# Mutations in an antibody Fv against a DUF4222 domain-containing protein

The target is a DUF4222 domain-containing protein from Xanthomonadaceae.

Target sequence: MSESDIQPGWIYRTSNNQERLVLGWDRDGRVVYTSKGRDDATPFQNCHVRITGKKFAQRAIGKVRFIEDLKPYIIANKATTVVRR

Starting Fv, numbered sequentially along each chain: VH: QVQLVQSGAEVKKPGASVKVSCKASGYTLTHFPMHWVRQAPGQGLEWMGRIKPKDGDTKYAPRLQDRVTMTRDTSTSTVYMELSSLRSEDTAVYYCASASGDIPLAYWGQGTTVTVSS VL: DVVMTQSPLSLPVTLGQPASISCKSSQSLLDSGGFNYLHWFQQRPGQSPRRLIYKVDEQWYGVPDRFSGSGSGTDFTLKISRVEAEDVGVYYCMQSYQDPYTFGQGTRLEIK

Predicted complex (target, then binder):
């Protein structure tokens, strides 16, 4: 996918079957995301990681679903400093 | 915020057993695996195994498989590691470390010093 | 078991200068989807280890930008672009490609 296609609120699937929910960007323009483990009951919480938009886009293989209300996930992942474009 | 608090230091004789506790707060224990890692004085890190607190499923390092047991009590948000038939080479700091999301060993406890001496 | 070999084991560095730490695995850590299961941890004197970077180059939030990772397969590198006094400690690579998880021997970074 293209780096310009990255949107906060979307869950992306990776080739290793990881799910990544984009929370926004940091001050330096890197993508901030939370991920969910292999267990379906594992929630998106207590995890936020940053990576360049280029590398994020290279590893994502498709969209899973959109989260309409992102605020609870920003709180649950302590990502209150993210920027949304 | 996620916090892992371990039980206090232990002094044991060879042949005894030790049971170290790790209490989790700031997240639901059953959501992520808990790992144990030890570090002998002046040495590197050794992975001992992991437990899935949801169902109690365990995986142990083969070198320790016959002597290590990991259990959990979900009602107290606590995981336990028991090492039996202690030897002097088991003297180490023992850490619990929680996975988070798809990230192994994301959060670490403060460590528990176990000393095995005659 | 996958053997993880770090070099150098001791790394004296002048403040403000770059540092580079090598980690080599006895077998490939690369899966069929292009992910490498190689992670970096820092242990400051008297403290528990803490995560820095996972899957080669994905940085945990709050880790300073001067830390970066690279590599694939069997050869991996952690770089610190400008060493600061707070960077003193031991750095470990770890693989989670297969059980048992294994660590490198550690690289002690010191200010000279």
């Amino acid at each position: 996918m293209s780096e310009s296609d990255i949107q906060p609120g979307w869950i992306y699937r990776t080739s290793n079957n990881q799910e990544r929910l984009v929370l926004g960007w940091d001050r330096d323009g890197r993508v901030v995301y939370t991920s969910k483990g292999r267990d379906d009951a594992t929630p998106f919480q207590n995890c936020h990681v940053r990576i360049t938009g280029k590398k994020f886009a290279q590893r994502a293989i498709g969209k899973v679903r959109f989260i309409e209300d992102l605020k609870p996930y920003i709180i649950a992942n302590k990502a209150t400093t993210v920027v949304r474009r | 915020q996620v916090q892992l608090v371990q039980s206090g230091a232990e002094v044991k004789k060879p042949g005894a057993s030790v049971k170290v506790s790790c209490k989790a707060s700031g997240y639901t224990l059953t959501h992520f695996p808990m790992h144990w890692v030890r570090q002998a004085p002046g040495q590197g890190l050794e992975w001992m195994g992991r437990i899935k607190p949801k169902d109690g499923d365990t995986k142990y390092a083969p070198r320790l498989q016959d002597r290590v047991t990991m259990t959990r009590d979900t009602s107290t948000s606590t995981v336990y590691m028991e090492l039996s038939s202690l030897r002097s080479e088991d003297t180490a700091v023992y850490y619990c470390a929680s996975a988070s999301g798809d990230i192994p060993l994301a959060y670490w406890g403060q460590g528990t010093t176990v000393t095995v001496s005659s | 078991d996958v053997v993880m070999t770090q070099s150098p084991l001791s790394l004296p560095v002048t403040l403000g200068q770059p540092a580079s730490i090598s980690c080599k695995s006895s077998q490939s850590l690369l899966d069929s989807g292009g992910f490498n299961y190689l992670h970096w941890f820092q242990q400051r004197p008297g403290q528990s280890p803490r995560r820095l970077i996972y899957k080669v180059d994905e940085q945990w939030y709050g880790v300073p930008d001067r830390f970066s990772g690279s590599g694939s397969g069997t050869d991996f590198t952690l770089k610190i672009s400008r060493v600061e006094a707070e960077d003193v400690g031991v750095y470990y690579c770890m693989q989670s490609y297969q059980d048992p998880y294994t660590f490198g021997q550690g690289t002690r970074l010191e200010i000279k």

All structures and binding changes described here are computational predictions, not experimental observations.

## VH Asp102Met

In the starting design, the first incumbent, VH Asp102 of CDR-H3 lies against target Gln18 and hydrogen-bonds to it. With methionine here, predicted affinity is severely compromised, and the variant is set aside. No reliable bound structure emerges, but the result suggests that a hydrophobic side chain cannot stand in for a carboxylate on this polar surface.

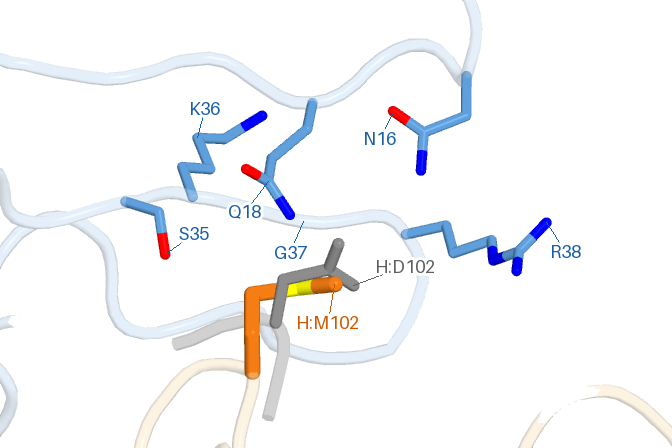
VH Asp102Met, with the old side chain in gray, the new one in orange and target residues, including Gln18, Ser35 and Arg38, in blue. Only one of the repeated predictions is pictured each time, with dashes for its possible hydrogen bonds; some don't hold up in repeat predictions, and the text doesn't count them.

## VL Glu58Met

VL Glu58 in CDR-L2 forms salt bridges with target Arg20 and Arg59, hydrogen-bonds to Tyr33 and rests on Ile51. Methionine at this position strongly disfavors predicted binding, so the incumbent stays. The variant cannot be placed on the target with confidence. Methionine could plausibly preserve the nonpolar contact, but it has no charge to offer the two arginines.

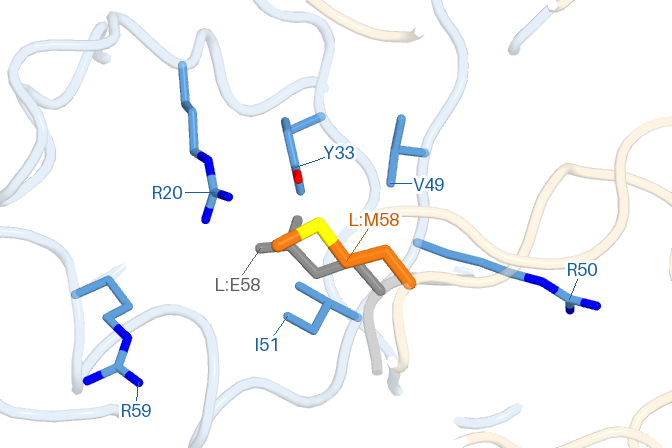
VL Glu58Met beside target Arg20, Tyr33, Ile51 and Arg59.

## VL Phe35Tyr

The ring of VL Phe35 in CDR-L1 sits against target Thr14, Asn16 and Arg59. Tyrosine is predicted to be detrimental to binding and is not kept. The resulting geometry is uncertain; one possibility is that the hydroxyl lengthens an already bulky side chain beyond what the site accommodates.

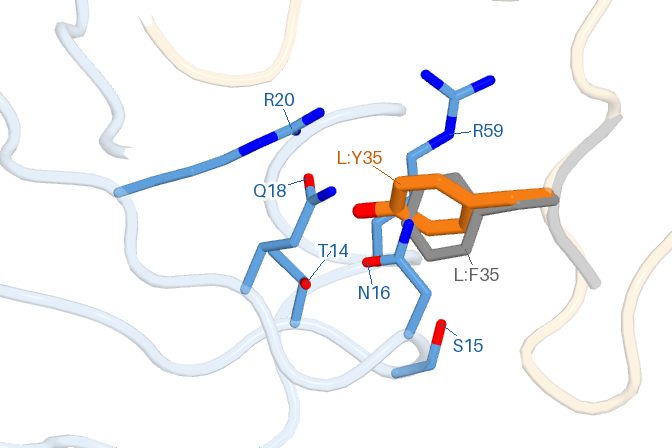
VL Phe35Tyr with target Thr14, Asn16 and Arg59.

## VH His31Asp, VH Ser100Asp and VL Tyr61Ser

VH His31 in CDR-H1 touches target Pro43 and hydrogen-bonds through its backbone to Thr42, while VH Ser100 in CDR-H3 bonds to the backbone of target Asn46. VL Tyr61 in CDR-L2 lies against target His48 and pairs with it backbone to backbone. Computed affinity for the triple mutant is severely compromised, and none of the mutations is retained. No dependable complex is obtained, and this variant alone cannot apportion the loss.

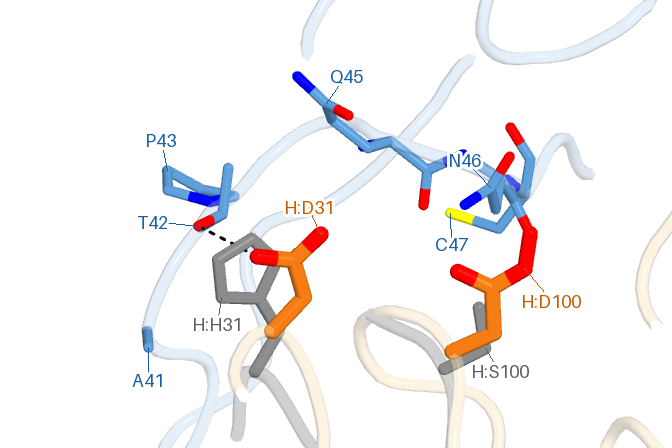
VH His31Asp and VH Ser100Asp near target Thr42, Pro43 and Asn46.

## VH Ser100Asp

Here VH Ser100, the hydrogen-bond partner of the target Asn46 backbone, is the only residue changed. Aspartate strongly disfavors modelled binding, and serine stays. Although the bound arrangement is unresolved, a likely explanation is that a small hydroxyl donor gives way to a charged group that cannot donate and is costly to bury. This mutation could account for the preceding loss, though that does not clear the other two.

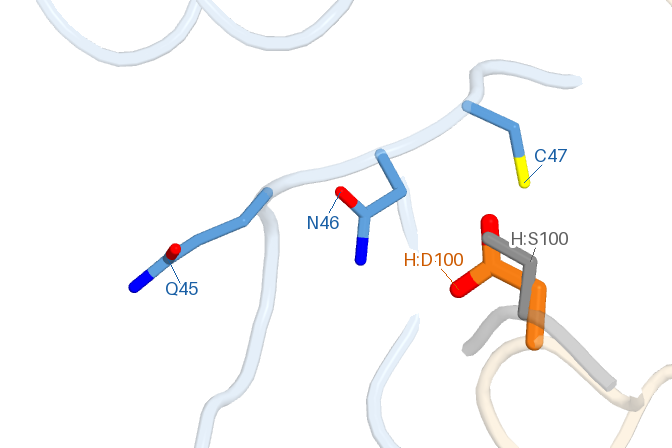
VH Ser100Asp beside target Gln45, Asn46 and Cys47.

## VH Tyr27Met, VL Gly33Thr and VL Glu58Phe

VH Tyr27 in CDR-H1 only grazes target Gln45 and Asn46, and the backbone of VL Gly33 in CDR-L1 hydrogen-bonds to target Ser15. VL Glu58 engages target Arg20, Tyr33, Ile51 and Arg59. Together, the three mutations are predicted to be highly detrimental to binding, leaving the incumbent in place. No trustworthy structure results. Removal of the VL Glu58 carboxylate is a reasonable suspect, given the methionine result, but its contribution is not isolated.

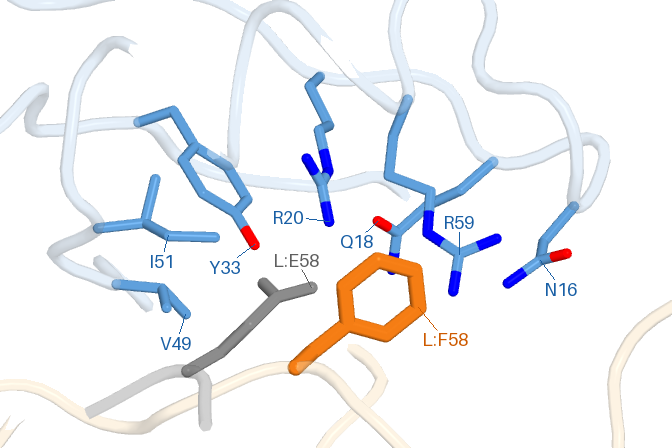
VL Glu58Phe among target Arg20, Tyr33, Ile51 and Arg59.

## VH Ile103Met

VH Ile103 in CDR-H3 rests against target Cys47. With methionine, predicted affinity is improved, and this variant becomes the incumbent. The methionine makes no persistent target contact, but VH Asp102 gains a salt bridge with target Arg38, and VL Tyr54 gains a hydrogen bond to target Gln18. The benefit may be indirect, with the unbranched side chain letting nearby residues settle differently.

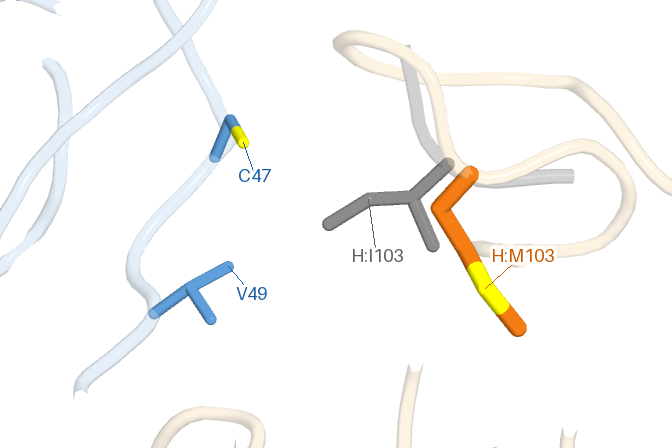
VH Ile103Met with target Cys47 and Val49.

## VL Tyr61Ser

VL Tyr61 meets target His48 through both packing and a hydrogen bond between backbones. Serine, now introduced alone, strongly disfavors computed binding and is rejected. The variant has no well-defined binding mode. Because serine could in principle keep the backbone bond, the loss points to the aromatic ring, which may supply contact area and steady the loop.

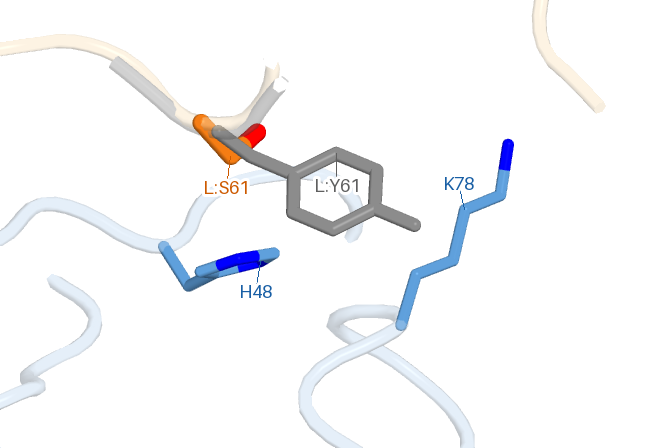
VL Tyr61Ser beside target His48 and Lys78.

## VL Phe35Asp

Aspartate replaces the VL Phe35 ring that contacts target Thr14, Asn16 and Arg59. The mutation is predicted to be highly beneficial for binding and joins VH Ile103Met in the incumbent. VL Asp35 hydrogen-bonds to target Asn16 and forms a salt bridge with Arg59, which no longer pairs with VL Glu58. The VL Gly34 backbone also bonds to that arginine, while target Lys55 gains contacts with VL Glu58 and the VL Lys55 backbone. A short acid apparently suits this polar, positive patch better than either aromatic ring.

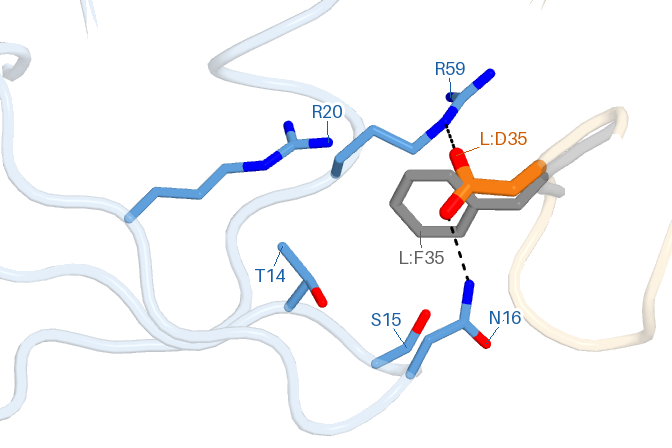
VL Phe35Asp near target Thr14, Asn16 and Arg59.

## VL Gly33Glu

VL Gly33 has no side chain and reaches target Ser15 through a backbone hydrogen bond. With glutamate, modelled affinity is compromised, so glycine remains. The new residue lies against target Ser15 and Asn16 without that bond, and a salt bridge between VH Lys54 and target Asp39 also disappears. The added packing seems insufficient to repay the lost polar contacts.

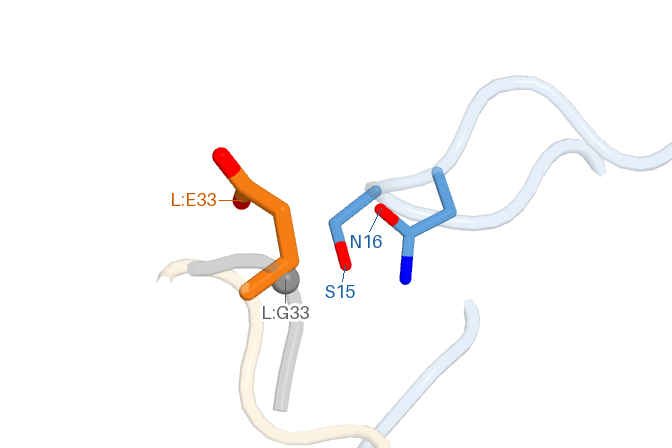
VL Gly33Glu with target Ser15 and Asn16.

## VL Trp60Met

In the incumbent, VL Trp60 of CDR-L2 covers target Cys47 and Val49. Methionine disfavors predicted binding and is dropped. It reaches only Val49, and although VH Asp102 regains its hydrogen bond to target Gln18, polar links to target Ser15, Asp39 and Asn46 are lost elsewhere. The broad, rigid indole probably helps seat the whole Fv in a way that a flexible chain cannot.

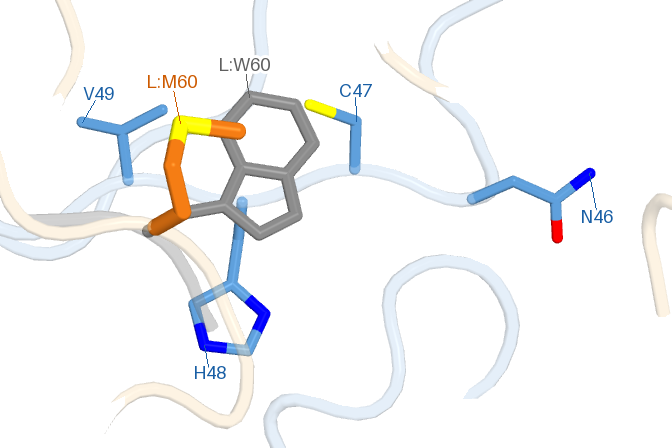
VL Trp60Met beside target Cys47 and Val49.

## VL Gln59Leu

VL Gln59 in CDR-L2 holds target Arg50 by backbone pairing, a side-chain hydrogen bond and packing. Leucine is predicted to be beneficial for binding and enters the incumbent. The backbone pairing and packing persist, which suggests that the amide is dispensable and that a nonpolar side chain fits well along the aliphatic part of the arginine.

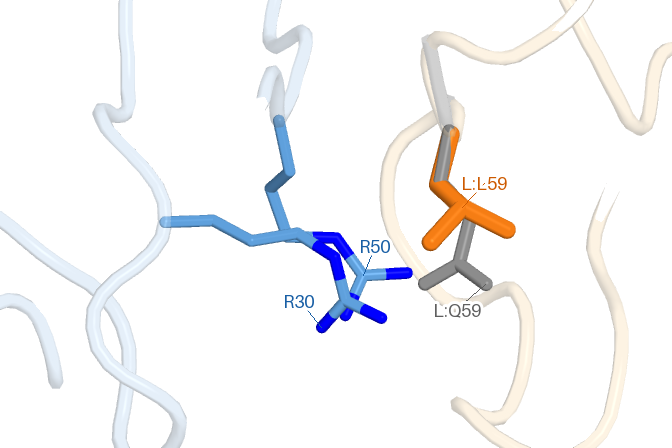
VL Gln59Leu near target Arg30 and Arg50.

## VL Tyr37Thr

VL Tyr37 in CDR-L1 hydrogen-bonds to target Asn16 in the starting design but only brushes it in the incumbent. Computed affinity with threonine is essentially unaltered, and tyrosine is retained. The shorter residue has no lasting contact with the target, presumably at little cost because the contact it removes is already marginal.

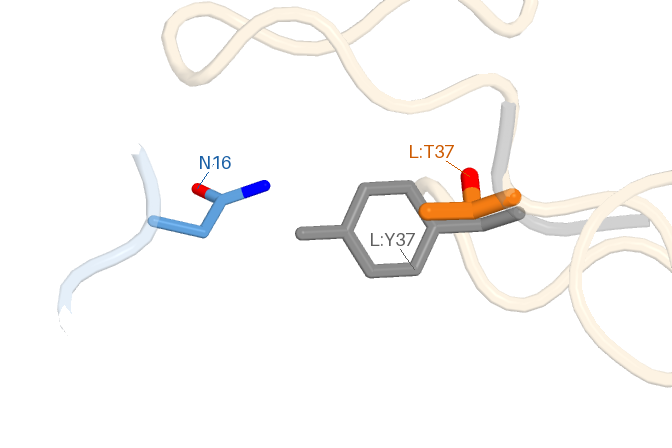
VL Tyr37Thr with target Asn16.

## VL Gly33Lys

Lysine replaces VL Gly33, whose backbone bonds to target Ser15. The mutation has a roughly neutral influence on predicted binding, and the incumbent is unchanged. Lysine keeps that bond, adds a backbone bond to target Arg59 and leans on Ser15 and Asn16, while VL Tyr37 again bonds to target Asn16. The extra contacts bring no evident gain, but the tolerance of lysine suggests that size alone does not explain the glutamate result.

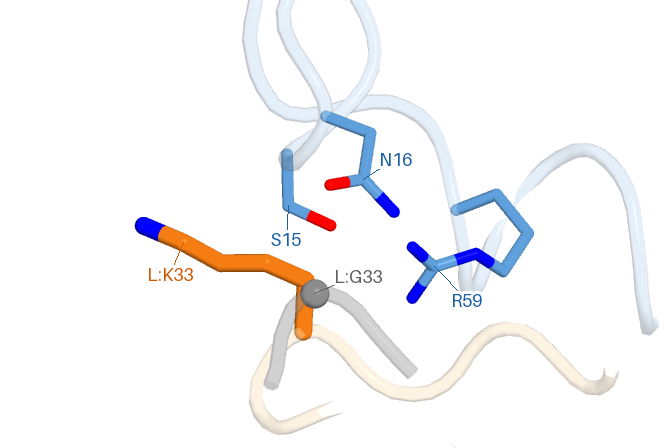
VL Gly33Lys beside target Ser15, Asn16 and Arg59.

## VH Phe32Leu, VH Asp102Glu and VH Met103Ile

VH Phe32 in CDR-H1 touches target Thr42, and VH Asp102 contacts target Gln18 and pairs with Arg38. VH Met103, which here reverts to isoleucine, has no stable partner. The combination is predicted to be beneficial for binding and becomes the incumbent.

VH Leu32 lies against target Gly37 and Asp40, and VH Ile103 against target Val49. VH Glu102 still touches target Gln18, now forms its salt bridge with Arg20, and hydrogen-bonds to Ser35 through both backbone and side chain. Nearby, VH His31 trades contact with target Pro43 for a bond to the Asp39 backbone. The longer reach of glutamate may contribute, but no single mutation can be credited.

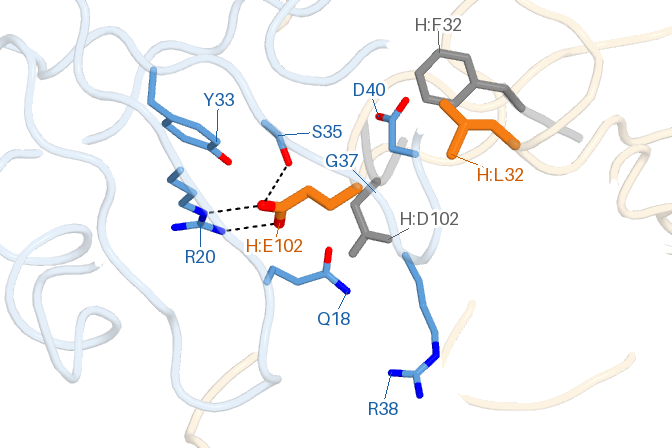
VH Asp102Glu and VH Phe32Leu with target Gln18, Arg20, Ser35, Gly37 and Asp40.

## VH Gly26Leu

VH Gly26 in CDR-H1 initially bonds to target Asn46 through its backbone but has no consistent contact in the incumbent. Predicted affinity with leucine is essentially unaltered, and glycine stays. Leucine does not engage the target either, which probably explains the indifference.

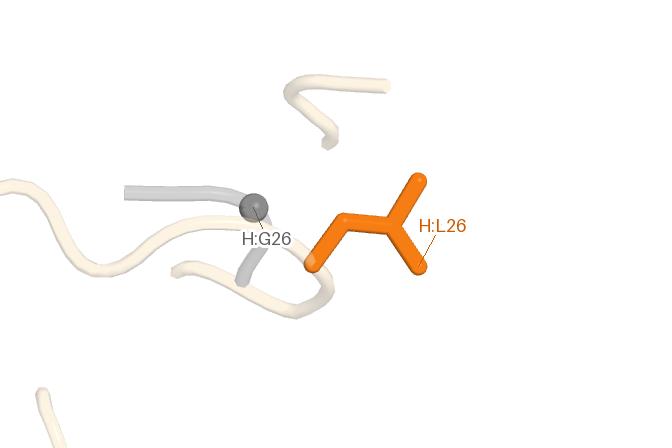
VH Gly26Leu, with no target residue close enough to be drawn.

## The resulting design and what the target favors

The best design carries VH Phe32Leu, VH Asp102Glu, VL Phe35Asp and VL Gln59Leu. Its interface is modelled with confidence, and its predicted binding is far better than that of the starting Fv.

Final sequence: VH: QVQLVQSGAEVKKPGASVKVSCKASGYTLTHLPMHWVRQAPGQGLEWMGRIKPKDGDTKYAPRLQDRVTMTRDTSTSTVYMELSSLRSEDTAVYYCASASGEIPLAYWGQGTTVTVSS VL: DVVMTQSPLSLPVTLGQPASISCKSSQSLLDSGGDNYLHWFQQRPGQSPRRLIYKVDELWYGVPDRFSGSGSGTDFTLKISRVEAEDVGVYYCMQSYQDPYTFGQGTRLEIK

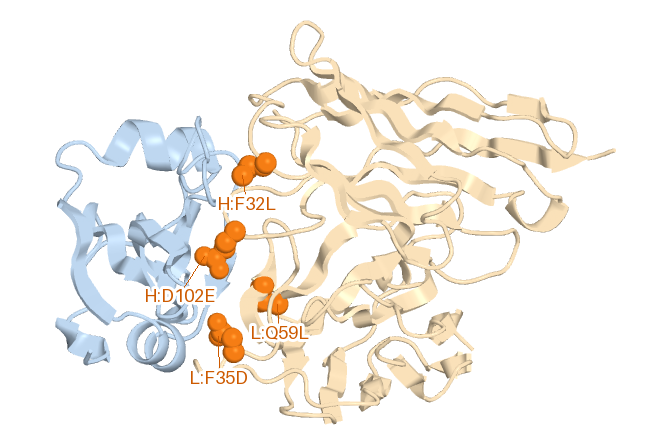
The whole final complex, with the target in pale blue, the binder in pale orange and side chains that differ from the start as orange spheres.

The predictions favor acidic residues facing the target's basic patch: aspartate at VL 35 for Arg59, glutamate at VL 58 for Arg20 and Lys55, and an acid at VH 102, where glutamate also reaches Arg20. Along target residues Cys47 to Arg50, they favor backbone pairing supported by leucine at VL 59 and large aromatics at VL 60 and VL 61. A small hydrogen-bond donor suits VH 100, opposite target Asn46. Leucine at VH 32 and isoleucine at VH 103 provide packing, though their advantage is seen only together with VH Glu102.

The predictions argue against methionine at VH 102, VL 58 or VL 60, an aromatic at VL 35, and serine at VL 61. Negative charge appears useful only where it has a partner, and is disfavored at VH 100 and VL 33.